Nanobody design against ribosome-recycling factor

The target, ribosome-recycling factor: MNHEELINSLTKKMNGALQVLDADLKGLRVGQASAYFLDPVQVEAYNSKVPILQVATISVSDTKTILVQVWDKSLVKAVKKAIMEANLGVSIISDDNQIIRLQLPIPSEERRKELVKIAHKYQEKSKIIVRNIRRDGIELIKQMEQNTECSKDEAHIYSKEIQELTDKYCDKIDKIIKLKEQDIINL

The starting nanobody, numbered sequentially along its chain: EVQLLESGGGEVQPGGSLRLSCAASGFTISDYDTSWYRQAPGKQREWVSEISWSGRTFYAESVKGRFTISRDNAKNTLYLQMSSLRAEDTAVYYCAKEDISPSGGMKVHWGQGTLVTVKP

This is the structural model for those sequences.
């Protein structure tokens, strides 16, 4: 294994650590509006229950507001009832002209602090993963030196490169978490 | 409308110096990680240097001590000062903006590139 292959392999693994952090942070729900938010809603229409998408157009007005444009005026009351019965925590703020405006719940200050604390746990998890990748890389360099595949001076240089890579990825993790904290605070 | 426009490439003798510039628009460079990459003929694009959102600088070992990354926040411009150039530094150099979302996804915006040729 040559030096460039080692660094490329470690970089790929460290990008994997960022992907794990991304998945963890996406699982940390903060109540953002989405066209799919109403997927569980079933509306009583025409003597049957149908998905809300079969009777209305759903759009996102902003990060906290969903617009439901009901196609048939006679179904507006049924659509409103179905949304409230789904118990999704939304509030109906208007229903003029067959358009139902829904507002997502705003998390409490206590809940926001809890979310920040969880984000920090993910931050530490990611840094542990990155540091383990560094440790594996340093162990491989020691084996290369023992097998005379590199000199002692080369092993020292390669170890510095692995440390530089580690520091770079820890800094990226810090930025990701800072951005997530700002999103949570601005709710 | 993120745009990155590299300039400063050209032909130089071994041991010479060049300064690459990357004029950024559509974003504030001090808010993001910005980087230089290079691609030699027949090779994959490789990372050269980065200046992070926090102002820390990072270098590939092959360029450490010869290249210096910097930025001018007032001009919204990223720089790469290259010295002691070698034939193996011949490549198209790309400026890059790394856009990290709050959920940890990463997207890279690339410039068009500027050619650096170190003549033997």
């Amino acid at each position: 294994m040559n030096h460039e292959e080692l660094i490329n392999s470690l970089t790929k693994k460290m990008n994997g650590a960022l992907q794990v952090l991304d998945a963890d942070l996406k699982g940390l729900r903060v109540g953002q509006a989405s066209a799919y938010f109403l997927d569980p809603v079933q509306v009583e229409a025409y003597n049957s229950k149908v998905p809300i998408l079969q009777v209305a157009t759903i759009s996102v007005s902003d990060t906290k507001t969903i617009l439901v444009q009901v196609w048939d005026k006679s179904l507006v009351k049924a659509v409103k009832k179905a949304i409230m019965e789904a118990n999704l925590g939304v509030s109906i703020i208007s229903d003029d002209n067959q358009i139902i405006r829904l507002q997502l719940p705003i998390p409490s200050e206590e809940r926001r602090k809890e979310l920040v604390k969880i984000a920090h746990k993910y931050q530490e998890k990611s840094k542990i993963i990155v540091r383990n990748i560094r440790r594996d890389g340093i162990e491989l360099i020691k084996q290369m030196e023992q097998n005379t595949e590199c000199s002692k001076d080369e092993a020292h240089i390669y170890s510095k490169e692995i440390q530089e890579l580690t520091d770079k990825y820890c800094d990226k993790i810090d930025k990701i978490i800072k951005l997530k904290e700002q999103d949570i605070i601005n709710l | 409308e993120v745009q990155l426009l590299e300039s400063g490439g050209g032909e130089v003798q071994p041991g010479g110096s060049l300064r690459l510039s990357c004029a950024a628009s559509g974003f504030t460079i001090s808010d993001y990680d910005t980087s230089w990459y290079r691609q030699a003929p027949g090779k994959q694009r490789e990372w050269v240097s980065e200046i992070s959102w926090s102002g820390r600088t990072f270098y590939a070992e092959s360029v450490k001590g010869r290249f210096t990354i910097s930025r001018d926040n007032a001009k919204n411009t990223l720089y790469l000062q290259m010295s002691s150039l070698r034939a193996e530094d011949t490549a198209v150099y790309y400026c890059a903006k790394e856009d990290i979302s709050p959920s940890g996804g990463m997207k890279v915006h690339w410039g068009q590139g500027t050619l650096v040729t170190v003549k033997p």

The structures here were computed rather than measured, so every effect on binding is a prediction.

The first candidate carried F58T in the binder's CDR2 and was less likely to bind, by the model. Neither it nor the starting design could be placed reliably on the target, so contacts could not explain the loss. The starting design remained the parent, the best design so far and the basis for the next swap.

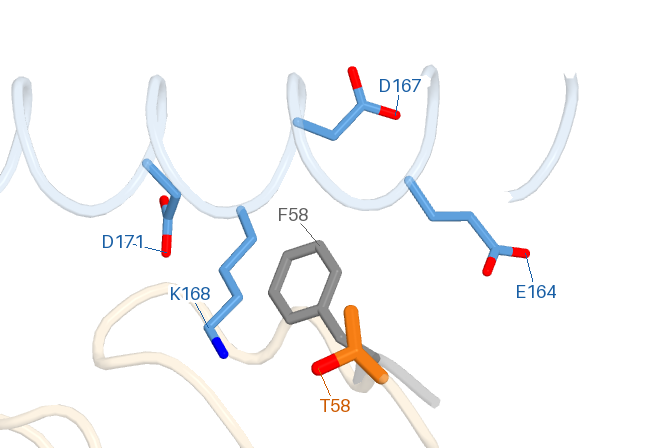
F58T near target E164, D167, K168 and D171, with the old side chain gray, the new one orange and target residues blue. The close-ups each come from a single predicted structure, whose polar contacts are dashed; the description keeps to bonds found in a majority of the models.

P102F, in CDR3, was predicted to be harmless, with no real gain. The new ring lay against target L18, but the parent had no dependable placement for comparison. The swap was not kept.

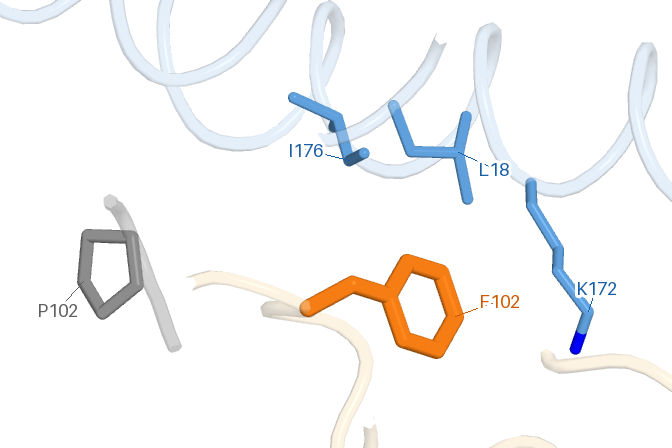
P102F near target L18, K172 and I176, with the parent overlaid on the candidate.

E98D, also in CDR3, was predicted to be harmful. It shortened the side chain while keeping the negative charge. The binder's position was uncertain with either acid, leaving the cause unclear.

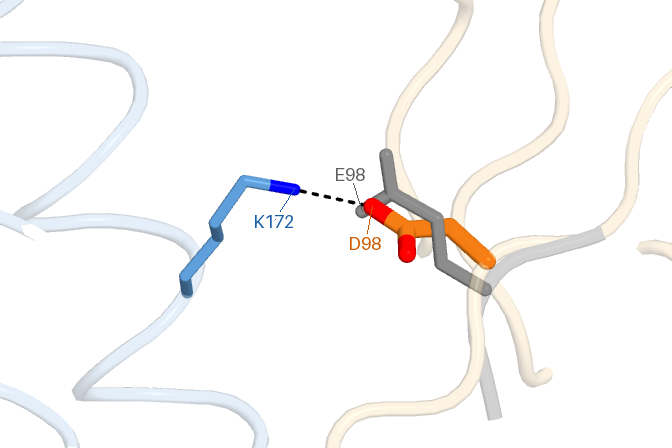
E98D beside target K172.

With S101V in CDR3, the model rated the nanobody less likely to bind. A small polar side chain became branched and nonpolar, but neither version gave a trustworthy interface to interpret.

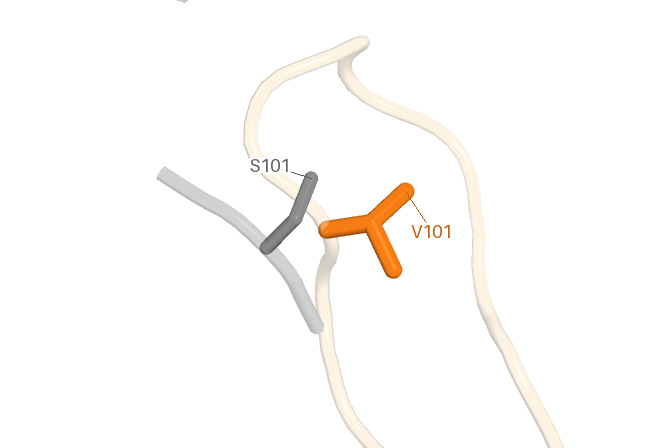
S101V, with the parent overlaid on the candidate and no target residue near enough to draw.

E98L made binding more likely, by the model. Where the glutamate version had no settled placement, leucine rested against target K172. Lysine has a hydrocarbon stretch beneath its charged tip, which may explain why a nonpolar neighbor suited it better here than either acid. This candidate became the parent.

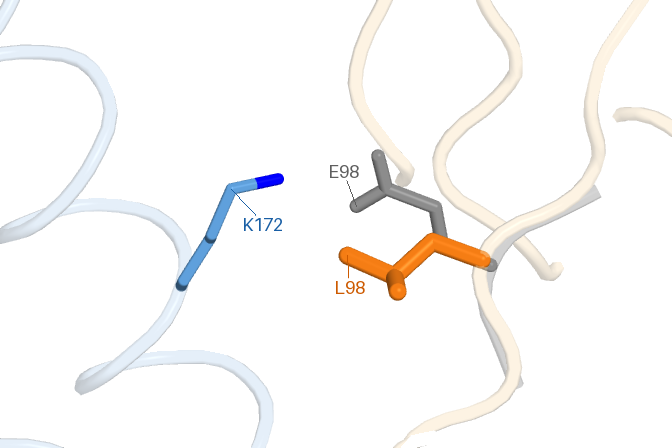
E98L beside target K172.

The CDR3 swap S103G was predicted to be helpful. Serine had touched target K26, whereas glycine made a backbone hydrogen bond to target D22. Next door, binder P102 traded contact with target D183 for K180. Glycine allows backbone angles that other residues resist, and perhaps let the loop turn toward D22. The swap was carried forward.

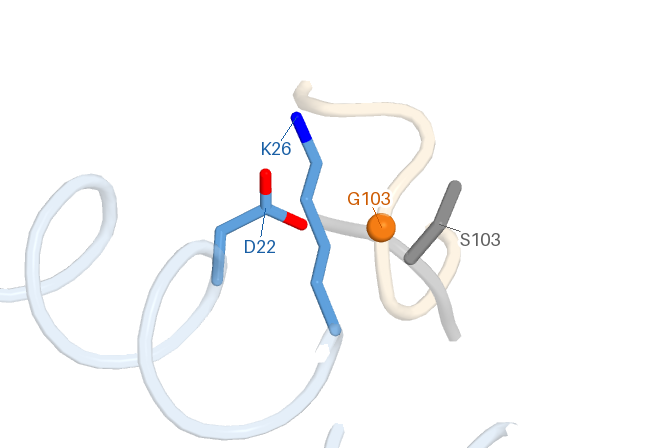
S103G with target D22 and K26.

On this parent, P102F was predicted to be harmful. Phenylalanine kept proline's contacts with target L179 and K180 and added L25 and D183. Elsewhere, however, binder W47 lost target K168 and binder F58 lost target E164. Accommodating the larger ring may have disturbed the rest of the interface.

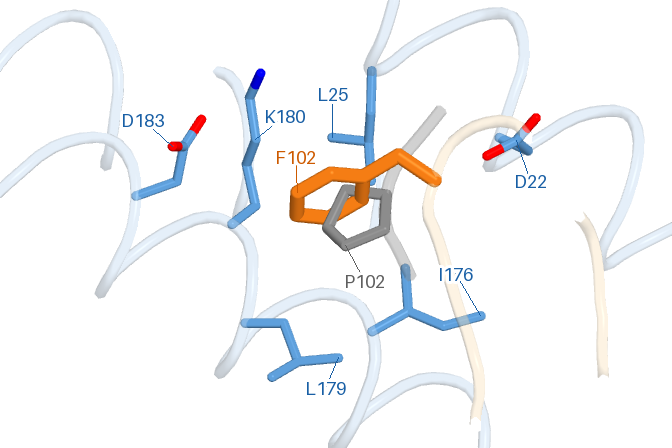
P102F among target L25, L179, K180 and D183.

The P102E candidate was far less likely to bind, by the model. Proline's packing against target L179 and K180 gave way to an uncertain complex. A carboxylate may have been unwelcome near the target's leucines and acids, though no reliable contacts confirmed this.

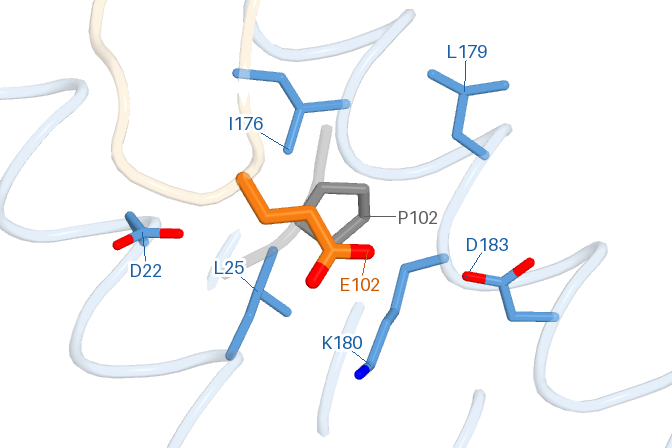
P102E among target D22, L25, L179, K180 and D183.

In CDR2, F58Q was predicted to be very harmful. Phenylalanine had lain across target E164, D167 and K168, and with glutamine the model could no longer place the binder confidently. Together with F58T, this suggested that these charged side chains offered a packing surface better suited to a broad ring than to a smaller polar group.

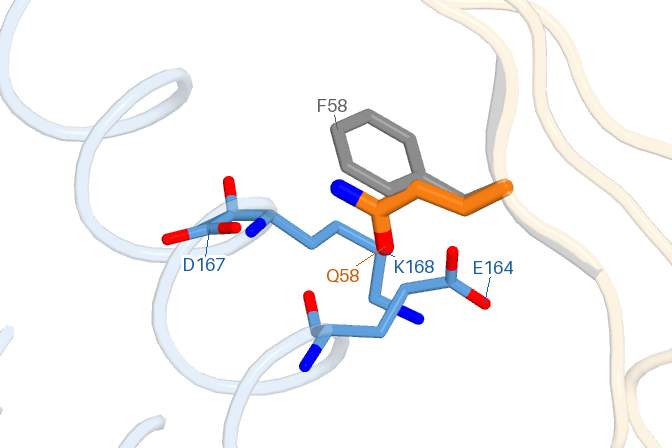
F58Q overlaid on the parent's pose, near target E164, D167 and K168.

S52N, in the same loop, left the nanobody more likely to bind, by the model. Both serine and asparagine hydrogen-bonded to target D171, but the surroundings changed. Binder R56 gained packing against target D167, and binder D33 no longer sat close to the like charge of D171. These changes may have outweighed the loss of binder W47's contact with target K168 and of a hydrogen bond from binder W53 to D171. S52N joined the parent.

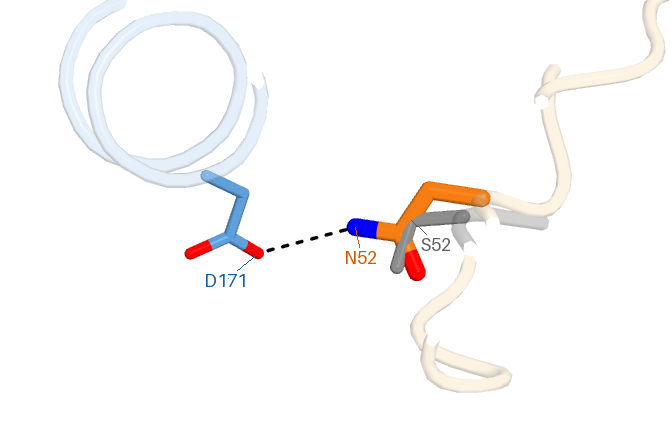
S52N beside target D171.

D33Y, in CDR1, made predicted binding much less likely. Aspartate had formed a salt bridge with target K172, and the tyrosine candidate had no reliable placement. Losing the charge pair, adding a bulky ring, or both could have been responsible.

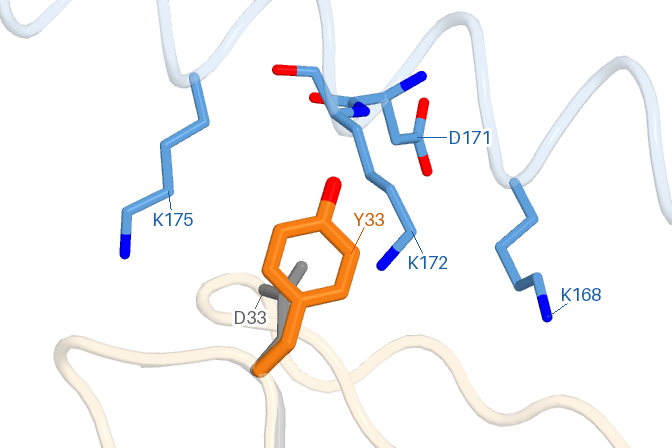
D33Y overlaid on the parent's pose, near target K168, D171, K172 and K175.

P102F was tried with N52 in place and was predicted to be strongly harmful. The ring touched target L179 and K180, just as proline had. But binder G104 and G105 lost their backbone hydrogen bonds to target D22, and binder I100 lost target K172, suggesting that the cost fell on the surrounding loop.

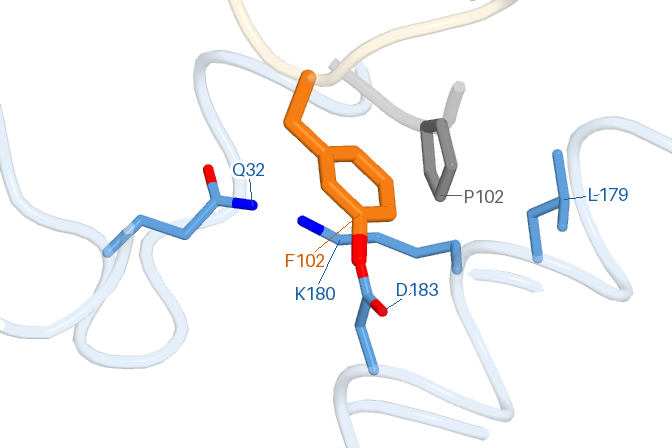
P102F near target Q32, L179, K180 and D183, with the parent overlaid on the candidate.

The model judged P102Q far less likely to bind. Glutamine exchanged the packing against target L179 and K180 for a hydrogen bond to target D183. Binder M106 gained contact with target N15, while binder G104 lost its bond to D22. The new contacts apparently could not replace proline's fit.

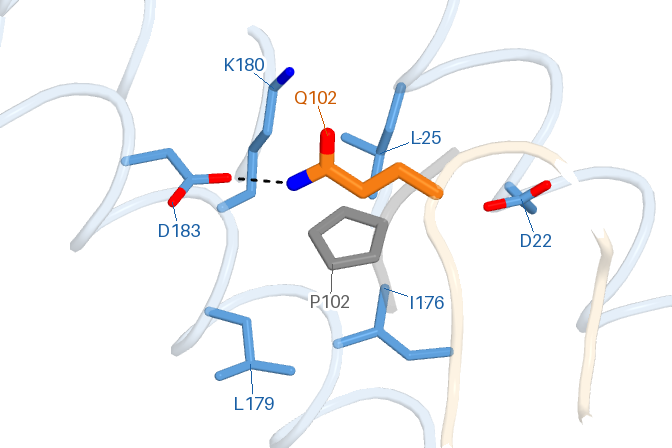
P102Q among target D22, L179, K180 and D183.

M106I, in CDR3, was predicted to be helpful. Methionine had rested against target L18, and isoleucine touched both L18 and D22. Binder I100 shifted from target K172 to L179, although binder G104 lost its backbone bond to D22. The stiffer, branched side chain may have seated the loop better on the target's nonpolar residues. This candidate became the parent.

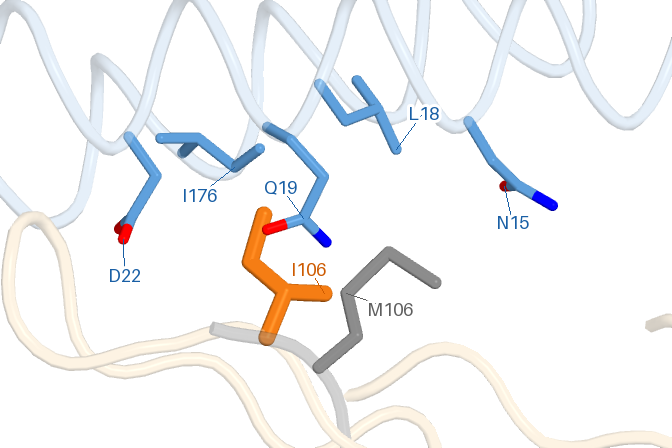
M106I with target N15, L18, Q19, D22 and I176.

With I106 present, P102F made binding far less likely, by the model. Phenylalanine retained target L179 and K180 and also reached L25, so the contacts did not explain the drop. Loss of proline's backbone constraint was one possibility.

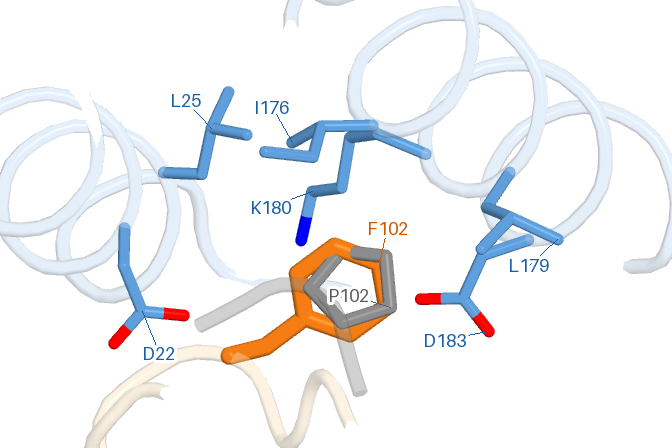
P102F among target L25, I176, L179 and K180.

P102G was predicted to be harmful. Glycine only grazed the target patch around L179 and K180 where proline had packed. Binder I100 also lost L179, while binder framework residue E61 gained contact with target E161. Since larger, smaller, polar and charged replacements all fell short in parents with a defined interface, proline probably supplied both a compact packing surface and a useful loop shape.

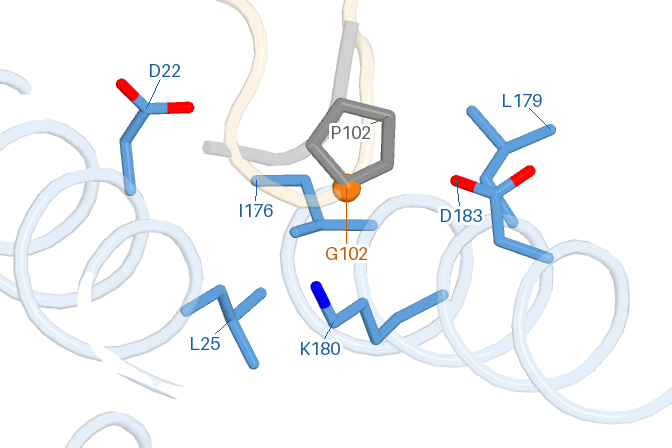
P102G among target L25, I176, L179, K180 and D183.

The I106T candidate was much less likely to bind, by the model. Threonine made no consistent target contact where isoleucine had met L18 and D22, and binder I100 lost target L179. Threonine is also branched, so size and nonpolar character seemed to matter beyond branching alone.

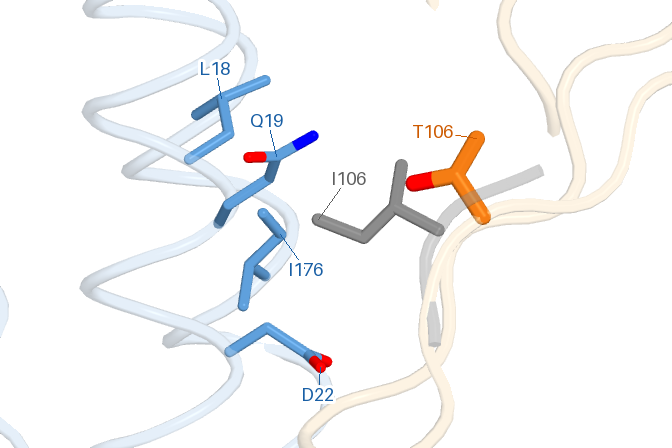
I106T with target L18, Q19, D22 and I176.

G103P was predicted to be very harmful. Glycine's backbone had hydrogen-bonded to target D22, and with proline the binder's placement became uncertain. Proline lacks an amide hydrogen and restricts the backbone, either of which could have spoiled this turn.

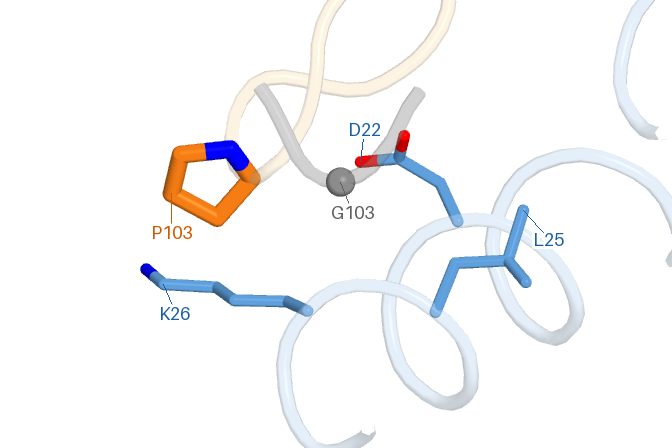
G103P overlaid on the parent's pose, near target D22, L25 and K26.

The best design combined S52N, E98L, S103G and M106I. By the model, it was far more likely to bind than the starting nanobody, and its interface was predicted with confidence.

Its sequence: EVQLLESGGGEVQPGGSLRLSCAASGFTISDYDTSWYRQAPGKQREWVSEINWSGRTFYAESVKGRFTISRDNAKNTLYLQMSSLRAEDTAVYYCAKLDISPGGGIKVHWGQGTLVTVKP

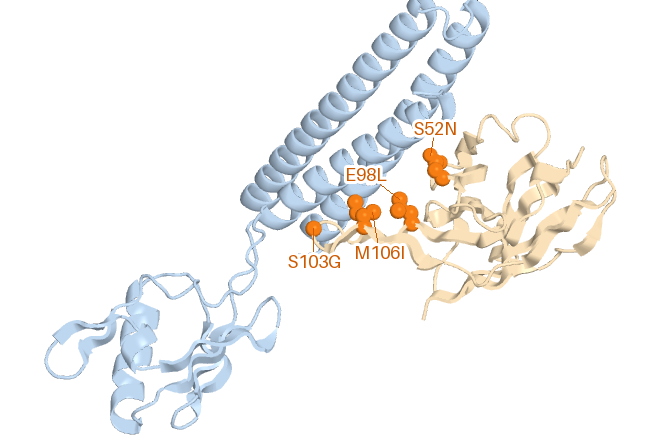
The whole final complex, with the target pale blue, the binder pale orange and the side chains that differ from the start as orange spheres.

Against this helical target surface, the predictions favored a CDR3 that combined nonpolar packing with backbone hydrogen bonds. Binder L98 lay against target K172, I100 against I176 and L179, P102 against L179 and K180, and I106 against L18 and D22. The backbones of binder G103 and G105 bonded to target D22. Loop shape appeared to matter residue by residue, with proline preferred at 102 and glycine at 103.

Outside CDR3, the predictions favored an aspartate at binder 33 to pair with target K172, an asparagine at 52 to bond with target D171, and an aromatic ring at 58 against target K168. Further salt bridges joined binder E50 to target K172, R56 to D167 and D171, and K64 to E164, while binder D31 and W53 met target K175, although no swap tested those positions.

The predictions argued against acids at binder 98, smaller polar residues at 58 or 106, tyrosine at 33, proline at 103, and replacing P102 once the interface had formed, even with a side chain that touched more of the target.